The target was a PAAR domain-containing protein.

Target sequence: MSRPYITIGSPTTGGGKVITANRRFLINGKAIACVGDKATCPTHKTVATIIAGDNHMLVMGKAAAQHNSPLSCGCKCIADQSLTVGNN

Starting nanobody (each chain numbered sequentially as shown): QVQLQESGGGLVQAGGSLRLSCAGSGRTLSDYNVAWFRQAPGKEREFVSSIAVGNGFPVYRDSVKGRFTIARDNAANAVYLQMNSLKPEDTAVYYCAAIDGRTFEMYWGQGTQVTVSS

Co-folded model of the target and the binder:
Amino acid sequence: MSRPYITIGSPTTGGGKVITANRRFLINGKAIACVGDKATCPTHKTVATIIAGDNHMLVMGKAAAQHNSPLSCGCKCIADQSLTVGNN
Amino acid sequence: QVQLQESGGGLVQAGGSLRLSCAGSGRTLSDYNVAWFRQAPGKEREFVSSIAVGNGFPVYRDSVKGRFTIARDNAANAVYLQMNSLKPEDTAVYYCAAIDGRTFEMYWGQGTQVTVSS
């Protein structure tokens, strides 16, 4: 099952947005987000961290975040890009 | 599916140290992102630290950075959380979770109590 990658600006289930990313790797002109990148979370009133991603797609040693990647606050990243990567 | 057992909790004085262990069975933990969460009475479960697969990029909540260290021991099929300079606000039940890299399902241990007295 393939899932799209997360980029800067991608929404979250908590009503937030991904606010950091790796500008050296772009998908449709937007920087890819990885484990360790940050997202705002209005629901939890915090800045959360992406804690899991595609272990087979490492960008500068960090797994690229995918649709449903968990955030430290309990919310999840939502992909708003149609680029698809296979689930291994 | 992977099964997890936490150990190493206990009662410790402020300023002291504990090392929590998260032992995996049924699957090798090296294939999972592993995270520690904690929950104090009357509070929501909160993220503490995680380690990615392999030689794993670590992530820490800001309040534990510099005091806690997460590490993997693949030979023991375990992940450890070294907790130094403990404070009363670190008192909680600590849970480890294995995060499946394909489904993002989380498999939880049953928790270990950490109590830090002043």

All structures and binding effects described here were computed, and none were measured.

## Trial 1: Ile99 and Phe104

When Ile99→Ala and Phe104→Ser were introduced into the nanobody's CDR3, predicted binding was greatly weakened. Ile99 had rested on target Ile51, and Phe104 had sat among target Arg3, Ala52, Gly53, Gln66, Asn68, Ser69 and Pro70. The variant could not be placed reliably, probably because so much nonpolar surface was gone.

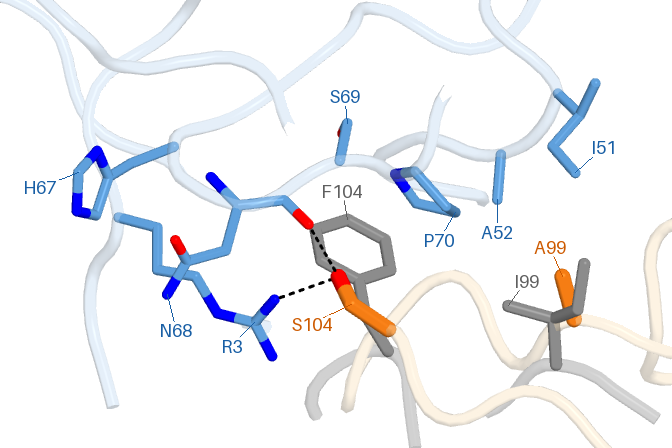
Phe104→Ser and Ile99→Ala near target Ile51, Asn68 and Pro70, with old side chains gray, new ones orange and target residues blue. Here and below, any dashes link polar atoms that lie close in one sampled model; the text follows the consensus of the predictions, so the two can differ.

## Trial 2: Val59 and Phe104

Modeling suggested that, upon Val59→Ser and Phe104→His, the binder lost much of its affinity. Val59 in CDR2 had touched target Thr49. Both substitutions made a packing side chain more polar, which may be why no dependable complex emerged.

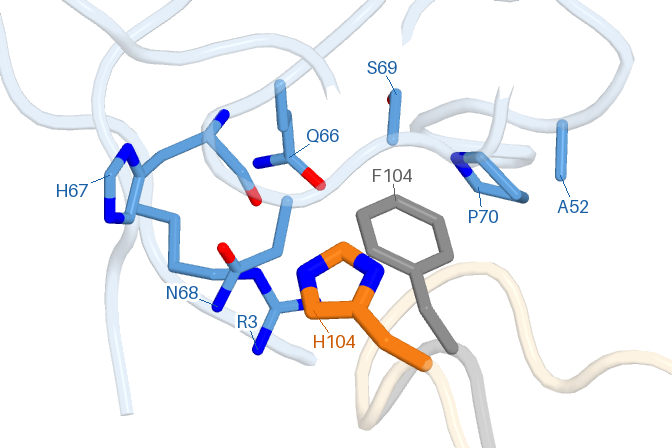
Phe104→His, overlaid on the earlier pose, near target Gln66, Asn68 and Pro70.

## Trial 3: Phe57 and Phe104

Phe57→Ile with Phe104→Tyr seemed highly unfavorable to predicted binding. Phe57 in CDR2 had lain against target Val35 and Lys62, where a branched isoleucine might replace a flat ring poorly. The binding mode became uncertain, and neither substitution could be blamed alone.

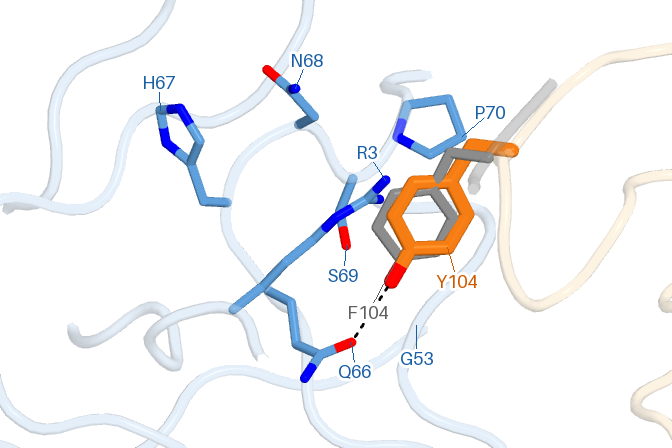
Phe104→Tyr beside target Gly53, Gln66 and Pro70.

## Trial 4: Arg102 and Phe104

Computed binding strength for the Arg102→Ile, Phe104→Tyr variant was far higher than for the starting design, and it became the running best. Tyr104 kept most of the ring's packing and hydrogen-bonded to target Gln66, as its added hydroxyl would allow. Ile102 in CDR3 preserved both the contact with target Asn88 and the hydrogen bond to target Arg3, which used the binder's backbone. Binder Asn55 also gained a hydrogen bond to the backbone of target Gly61.

The credit belonged to the pair, although tyrosine's acceptance here cast suspicion on Ile57 in the previous trial.

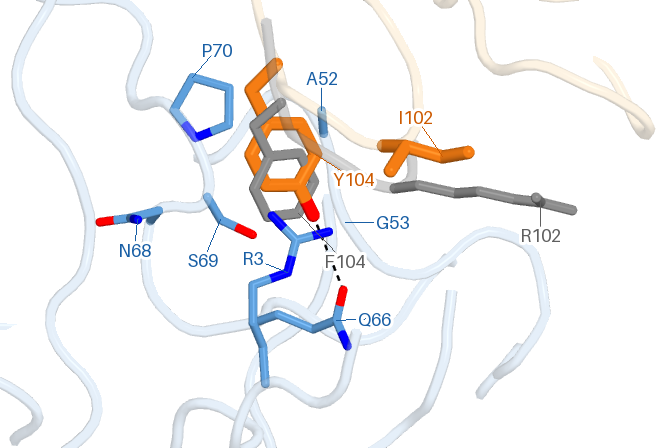
Phe104→Tyr and Arg102→Ile with target Arg3, Gln66 and Pro70.

## Trial 5: Gly101 and Tyr104

When Gly101→Asp and Tyr104→Thr entered the running best, modeled binding fell sharply. Gly101 in CDR3 had only grazed target Gly53, Asn55 and Asn88. There was no trustworthy structure to inspect, but threonine was presumably too short to cover the tyrosine's site.

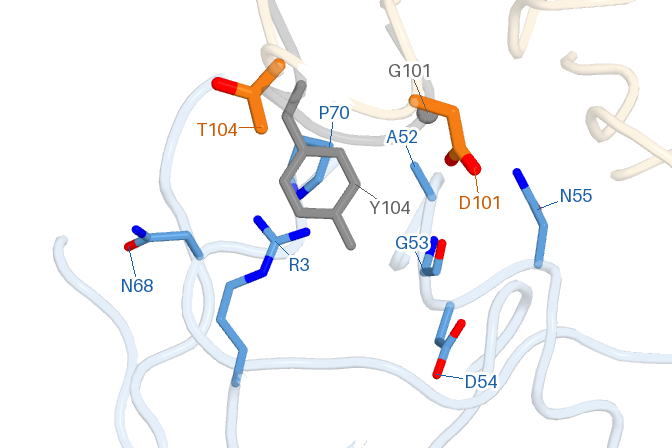
Tyr104→Thr and Gly101→Asp, superposed on the earlier pose, near target Gly53, Asp54 and Asn55.

## Trial 6: Asn55 and Phe57

Modeling indicated a large loss of affinity upon Asn55→Leu and Phe57→Gly in CDR2. Leucine, with no polar side-chain group, lost the bond to target Gly61 and merely brushed target Leu58. Glycine left no ring to lie against target Val35 and Lys62. Binder Asn33 in CDR1 also switched its hydrogen bond from the target's Ile51 backbone to target Asn55.

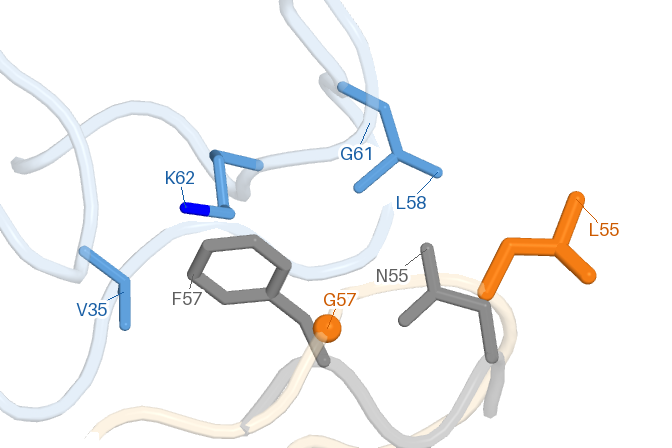
Phe57→Gly and Asn55→Leu opposite target Val35, Leu58, Gly61 and Lys62.

## Trial 7: Asn33 and Tyr104

Asn33→Tyr with Tyr104→Thr appeared very unfavorable to computed binding. The pair removed both the asparagine that bonded to target Ile51 and the ring that reached target Gln66. The new contacts were too uncertain to interpret.

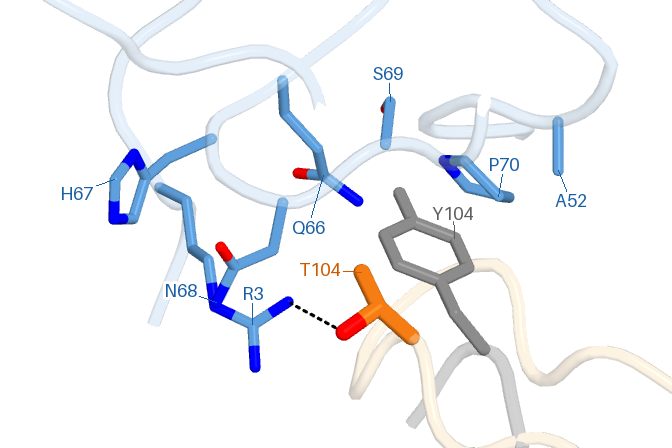
Tyr104→Thr among target Ala52, Gln66 and Pro70.

## Trial 8: Ile99 and Tyr104

Predicted binding for the Ile99→Leu, Tyr104→Ser variant was far weaker than for the running best. Leucine offered target Ile51 similar nonpolar bulk in another shape, whereas serine gave up the whole ring. That made serine the likelier cause, though no convincing complex was obtained.

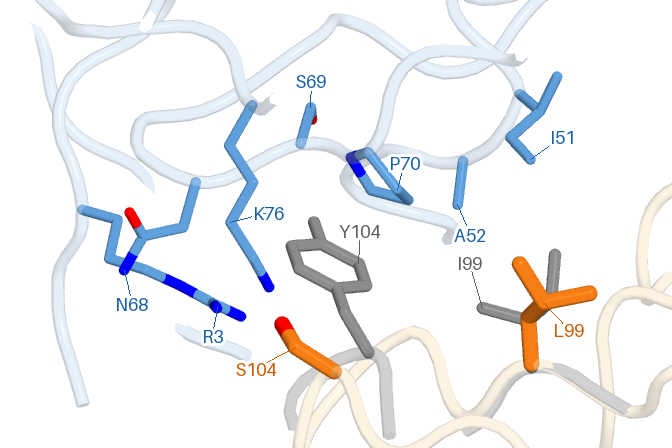
Tyr104→Ser and Ile99→Leu, laid onto the earlier pose, near target Ile51, Asn68 and Pro70.

## Trial 9: Gly54 and Gly101

When Gly54→Ser and Gly101→Ala were introduced, predicted binding was much weakened. Ser54 in CDR2 met target Asn55, where glycine had made no lasting contact, and Ala101 only skimmed target Gly53 and Asn55. Binder Asn33 lost its bond to target Ile51. These modest changes hardly explained so large a drop.

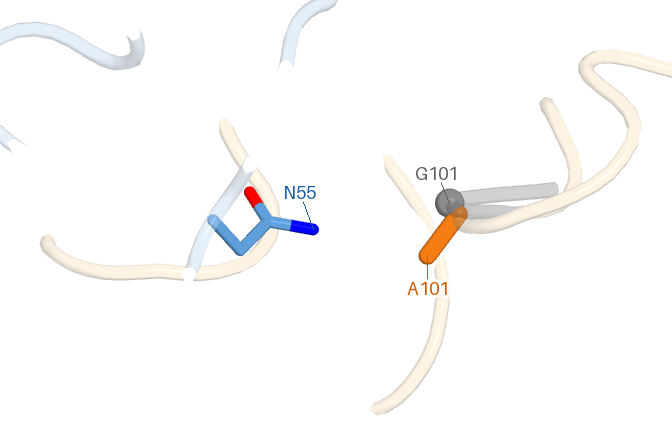
Gly101→Ala beside target Asn55.

## Trial 10: Gly101 and Thr103

Modeling suggested that the binder gained affinity upon Gly101→Asn and Thr103→Asp, and both CDR3 substitutions were carried forward. Asn101 turned a glancing contact into a hydrogen bond with target Asn55, a natural pairing for two amides. Thr103 had lacked a steady partner, while Asp103 just reached target Arg3, perhaps adding some charge attraction.

Binder Asn33 now leaned on target Ala52 and gave up its bond to target Ile51, so that bond was apparently dispensable.

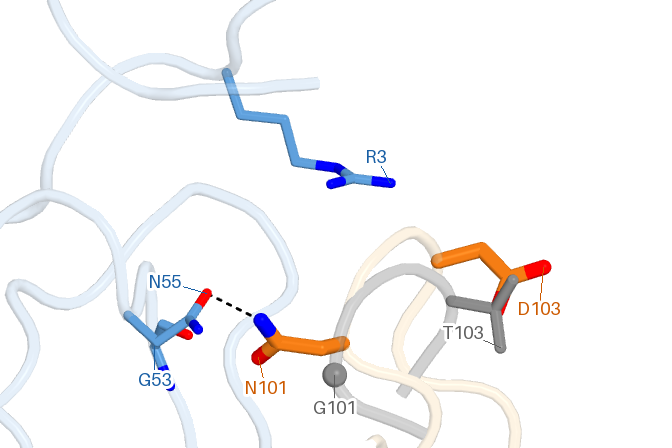
Gly101→Asn and Thr103→Asp with target Arg3, Gly53 and Asn55.

## Trial 11: Val59 and Ile102

Placed in the running best, Val59→His and Ile102→Leu seemed strongly unfavorable to modeled binding. Histidine may have been too bulky beside target Thr49, or leucine may have disturbed the loop at target Arg3. Without a reliable placement, both ideas remained conjecture.

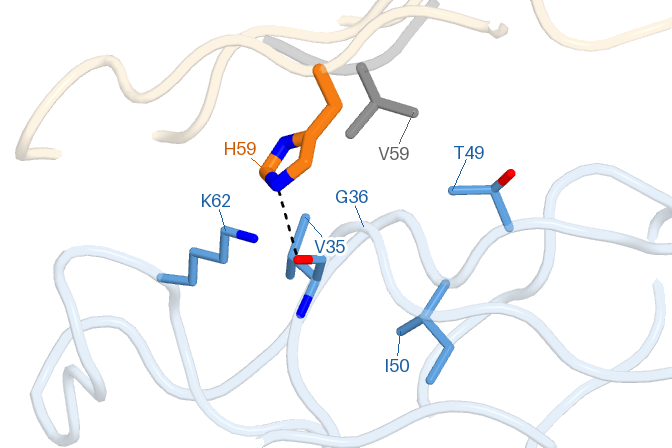
Val59→His near target Val35, Gly36 and Thr49.

## Trial 12: Asn33 and Ser50

Expected binding strength for the Asn33→Ser, Ser50→Arg variant was far below that of the running best. Asn33 had contacted target Ala52, and Ser50 in CDR2 had sat at the edge of target Ile51. A long, charged arginine plausibly fitted badly beside that nonpolar residue, but the prediction settled on no clear arrangement.

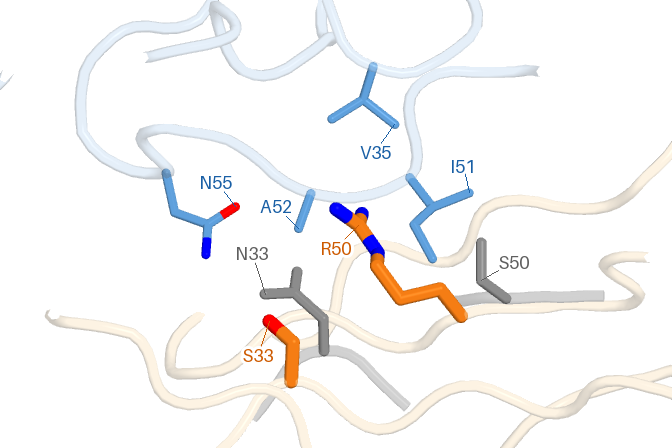
Ser50→Arg and Asn33→Ser near target Val35, Ile51 and Ala52.

## Trial 13: Ile99 and Tyr104

When Ile99→Val and Tyr104→Trp were introduced, computed binding dropped steeply. Ile99 had by then spanned target Ile51 and Pro70, and Tyr104 had bonded to the target's Gly53 backbone as well as Gln66. Shortening one side chain while enlarging the other may have spoiled this fit, though the variant's geometry was unresolved.

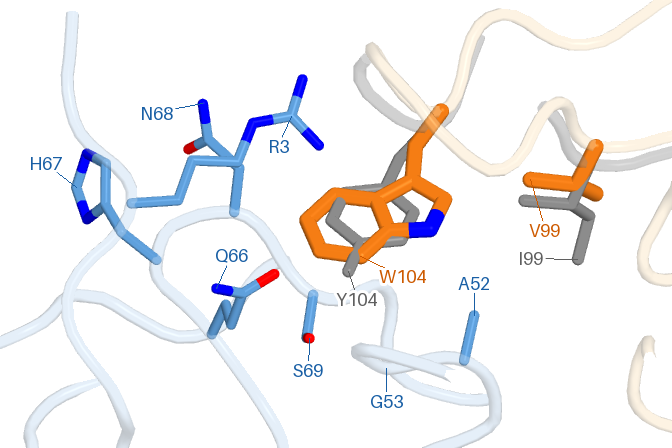
Tyr104→Trp and Ile99→Val with target Ala52, Gly53 and Gln66.

## Trial 14: Ser50 and Ile102

Modeling pointed to a heavy loss of affinity upon Ser50→Glu and Ile102→Ala. Alanine could in principle keep the backbone bond to target Arg3, but offered less surface to target Asn88. No credible complex emerged. Both charges had now fared badly at binder position 50, hinting at little tolerance for bulk or charge near target Ile51, although neither was tested alone.

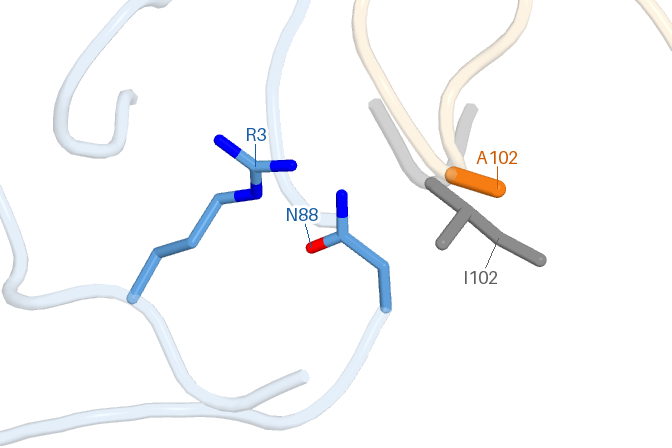
Ile102→Ala beside target Arg3 and Asn88.

## Trial 15: Phe57 and Tyr104

Phe57→Leu with Tyr104→Ile looked very damaging to predicted binding. The rings facing target Val35 and Pro70 both became aliphatic, the tyrosine hydroxyl was lost, and the binder had no well-defined position. Hydrophobicity alone seemed insufficient at one or both sites.

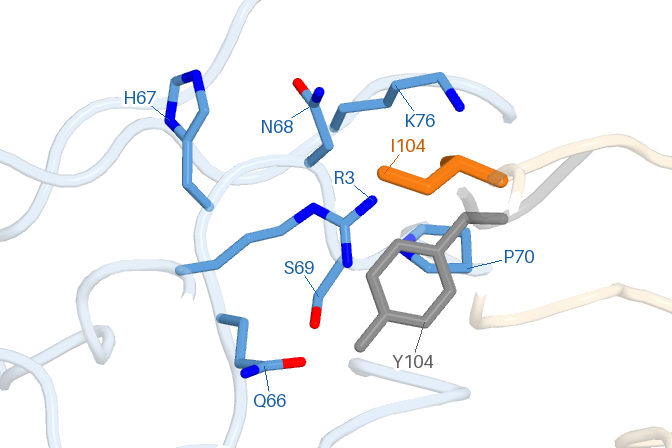
Tyr104→Ile, overlaid on the earlier pose, near target Gln66, Asn68 and Pro70.

## Trial 16: Ile102 and Met106

Predicted binding for the Ile102→Arg, Met106→Phe variant was stronger than for the running best, which it replaced. Met106 in CDR3 had made no stable contact, whereas Phe106 lay against target Pro70, and proline is a good partner for an aromatic ring. The restored Arg102 kept the backbone bond to target Arg3 but did not pack against target Asn88.

Binder Asn101 added a hydrogen bond to the target's Gly53 backbone, while binder Asn33 left target Ala52. The new ring and bond were plausible sources of the gain, but the two substitutions were not separated.

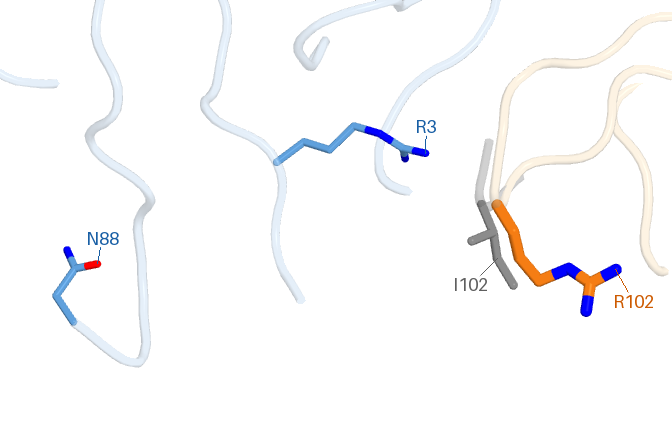
Ile102→Arg beside target Arg3 and Asn88.

## Trial 17: Phe57 and Tyr104

When Phe57→Tyr and Tyr104→Trp were introduced, modeled binding was weakened. Tyr57 retained the contacts with target Val35 and Lys62. Trp104 occupied the same site and reached target Arg3, but lost target Ser69 and traded the Gln66 hydrogen bond for one to the target's His67 backbone.

Binder Ile99 lost its contact with target Ile51, suggesting that the larger ring shifted the loop. New contacts from binder Asn33 to target Ala52 and from the binder's Asn101 backbone to target Arg3 apparently did not compensate.

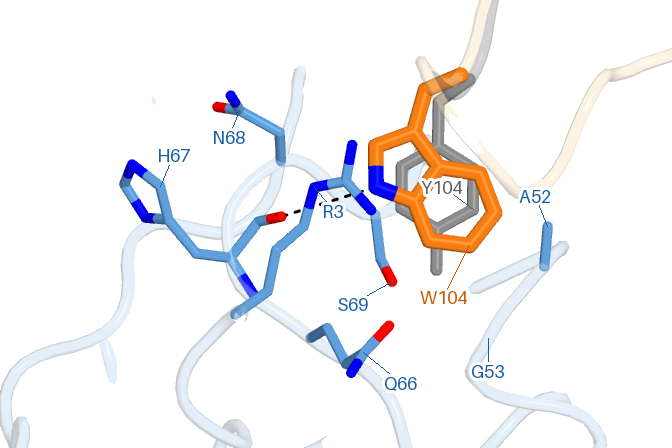
Tyr104→Trp among target Arg3, Gln66, His67 and Ser69.

## The final design

The best design came from trial 16 and was predicted to bind far better than the start. It carried Gly101→Asn, Thr103→Asp, Phe104→Tyr and Met106→Phe, with position 102 back at arginine.

Final sequence: QVQLQESGGGLVQAGGSLRLSCAGSGRTLSDYNVAWFRQAPGKEREFVSSIAVGNGFPVYRDSVKGRFTIARDNAANAVYLQMNSLKPEDTAVYYCAAIDNRDYEFYWGQGTQVTVSS

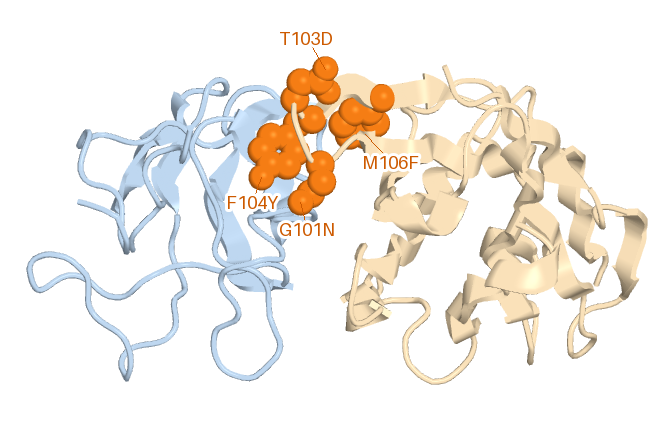
The final complex, with the target pale blue, the binder pale orange and side chains that differ from the start as orange spheres.

## What this target wants

The predictions favored tyrosine at binder position 104, packed against target Ala52, Gly53 and Asn68 through Pro70 and hydrogen-bonded to Gln66. Around it they favored Phe106 on target Pro70, Asn101 bonded to target Gly53 and Asn55, and Ile99 with framework Phe47 on target Ile51. Position 102 bonded to target Arg3 through its backbone and accepted arginine or isoleucine, and aspartate was accepted at 103. In CDR2, the preferred arrangement kept Phe57 on target Val35 and Lys62, Val53 on target Asn55, and binder Asn55 bonded to target Gly61.

Because substitutions came in pairs, the cautions were inferences. The predictions argued against small, aliphatic, histidine or tryptophan side chains at binder position 104, losing the ring at 57, large charged residues at 50, and replacing Ile99 or Val59.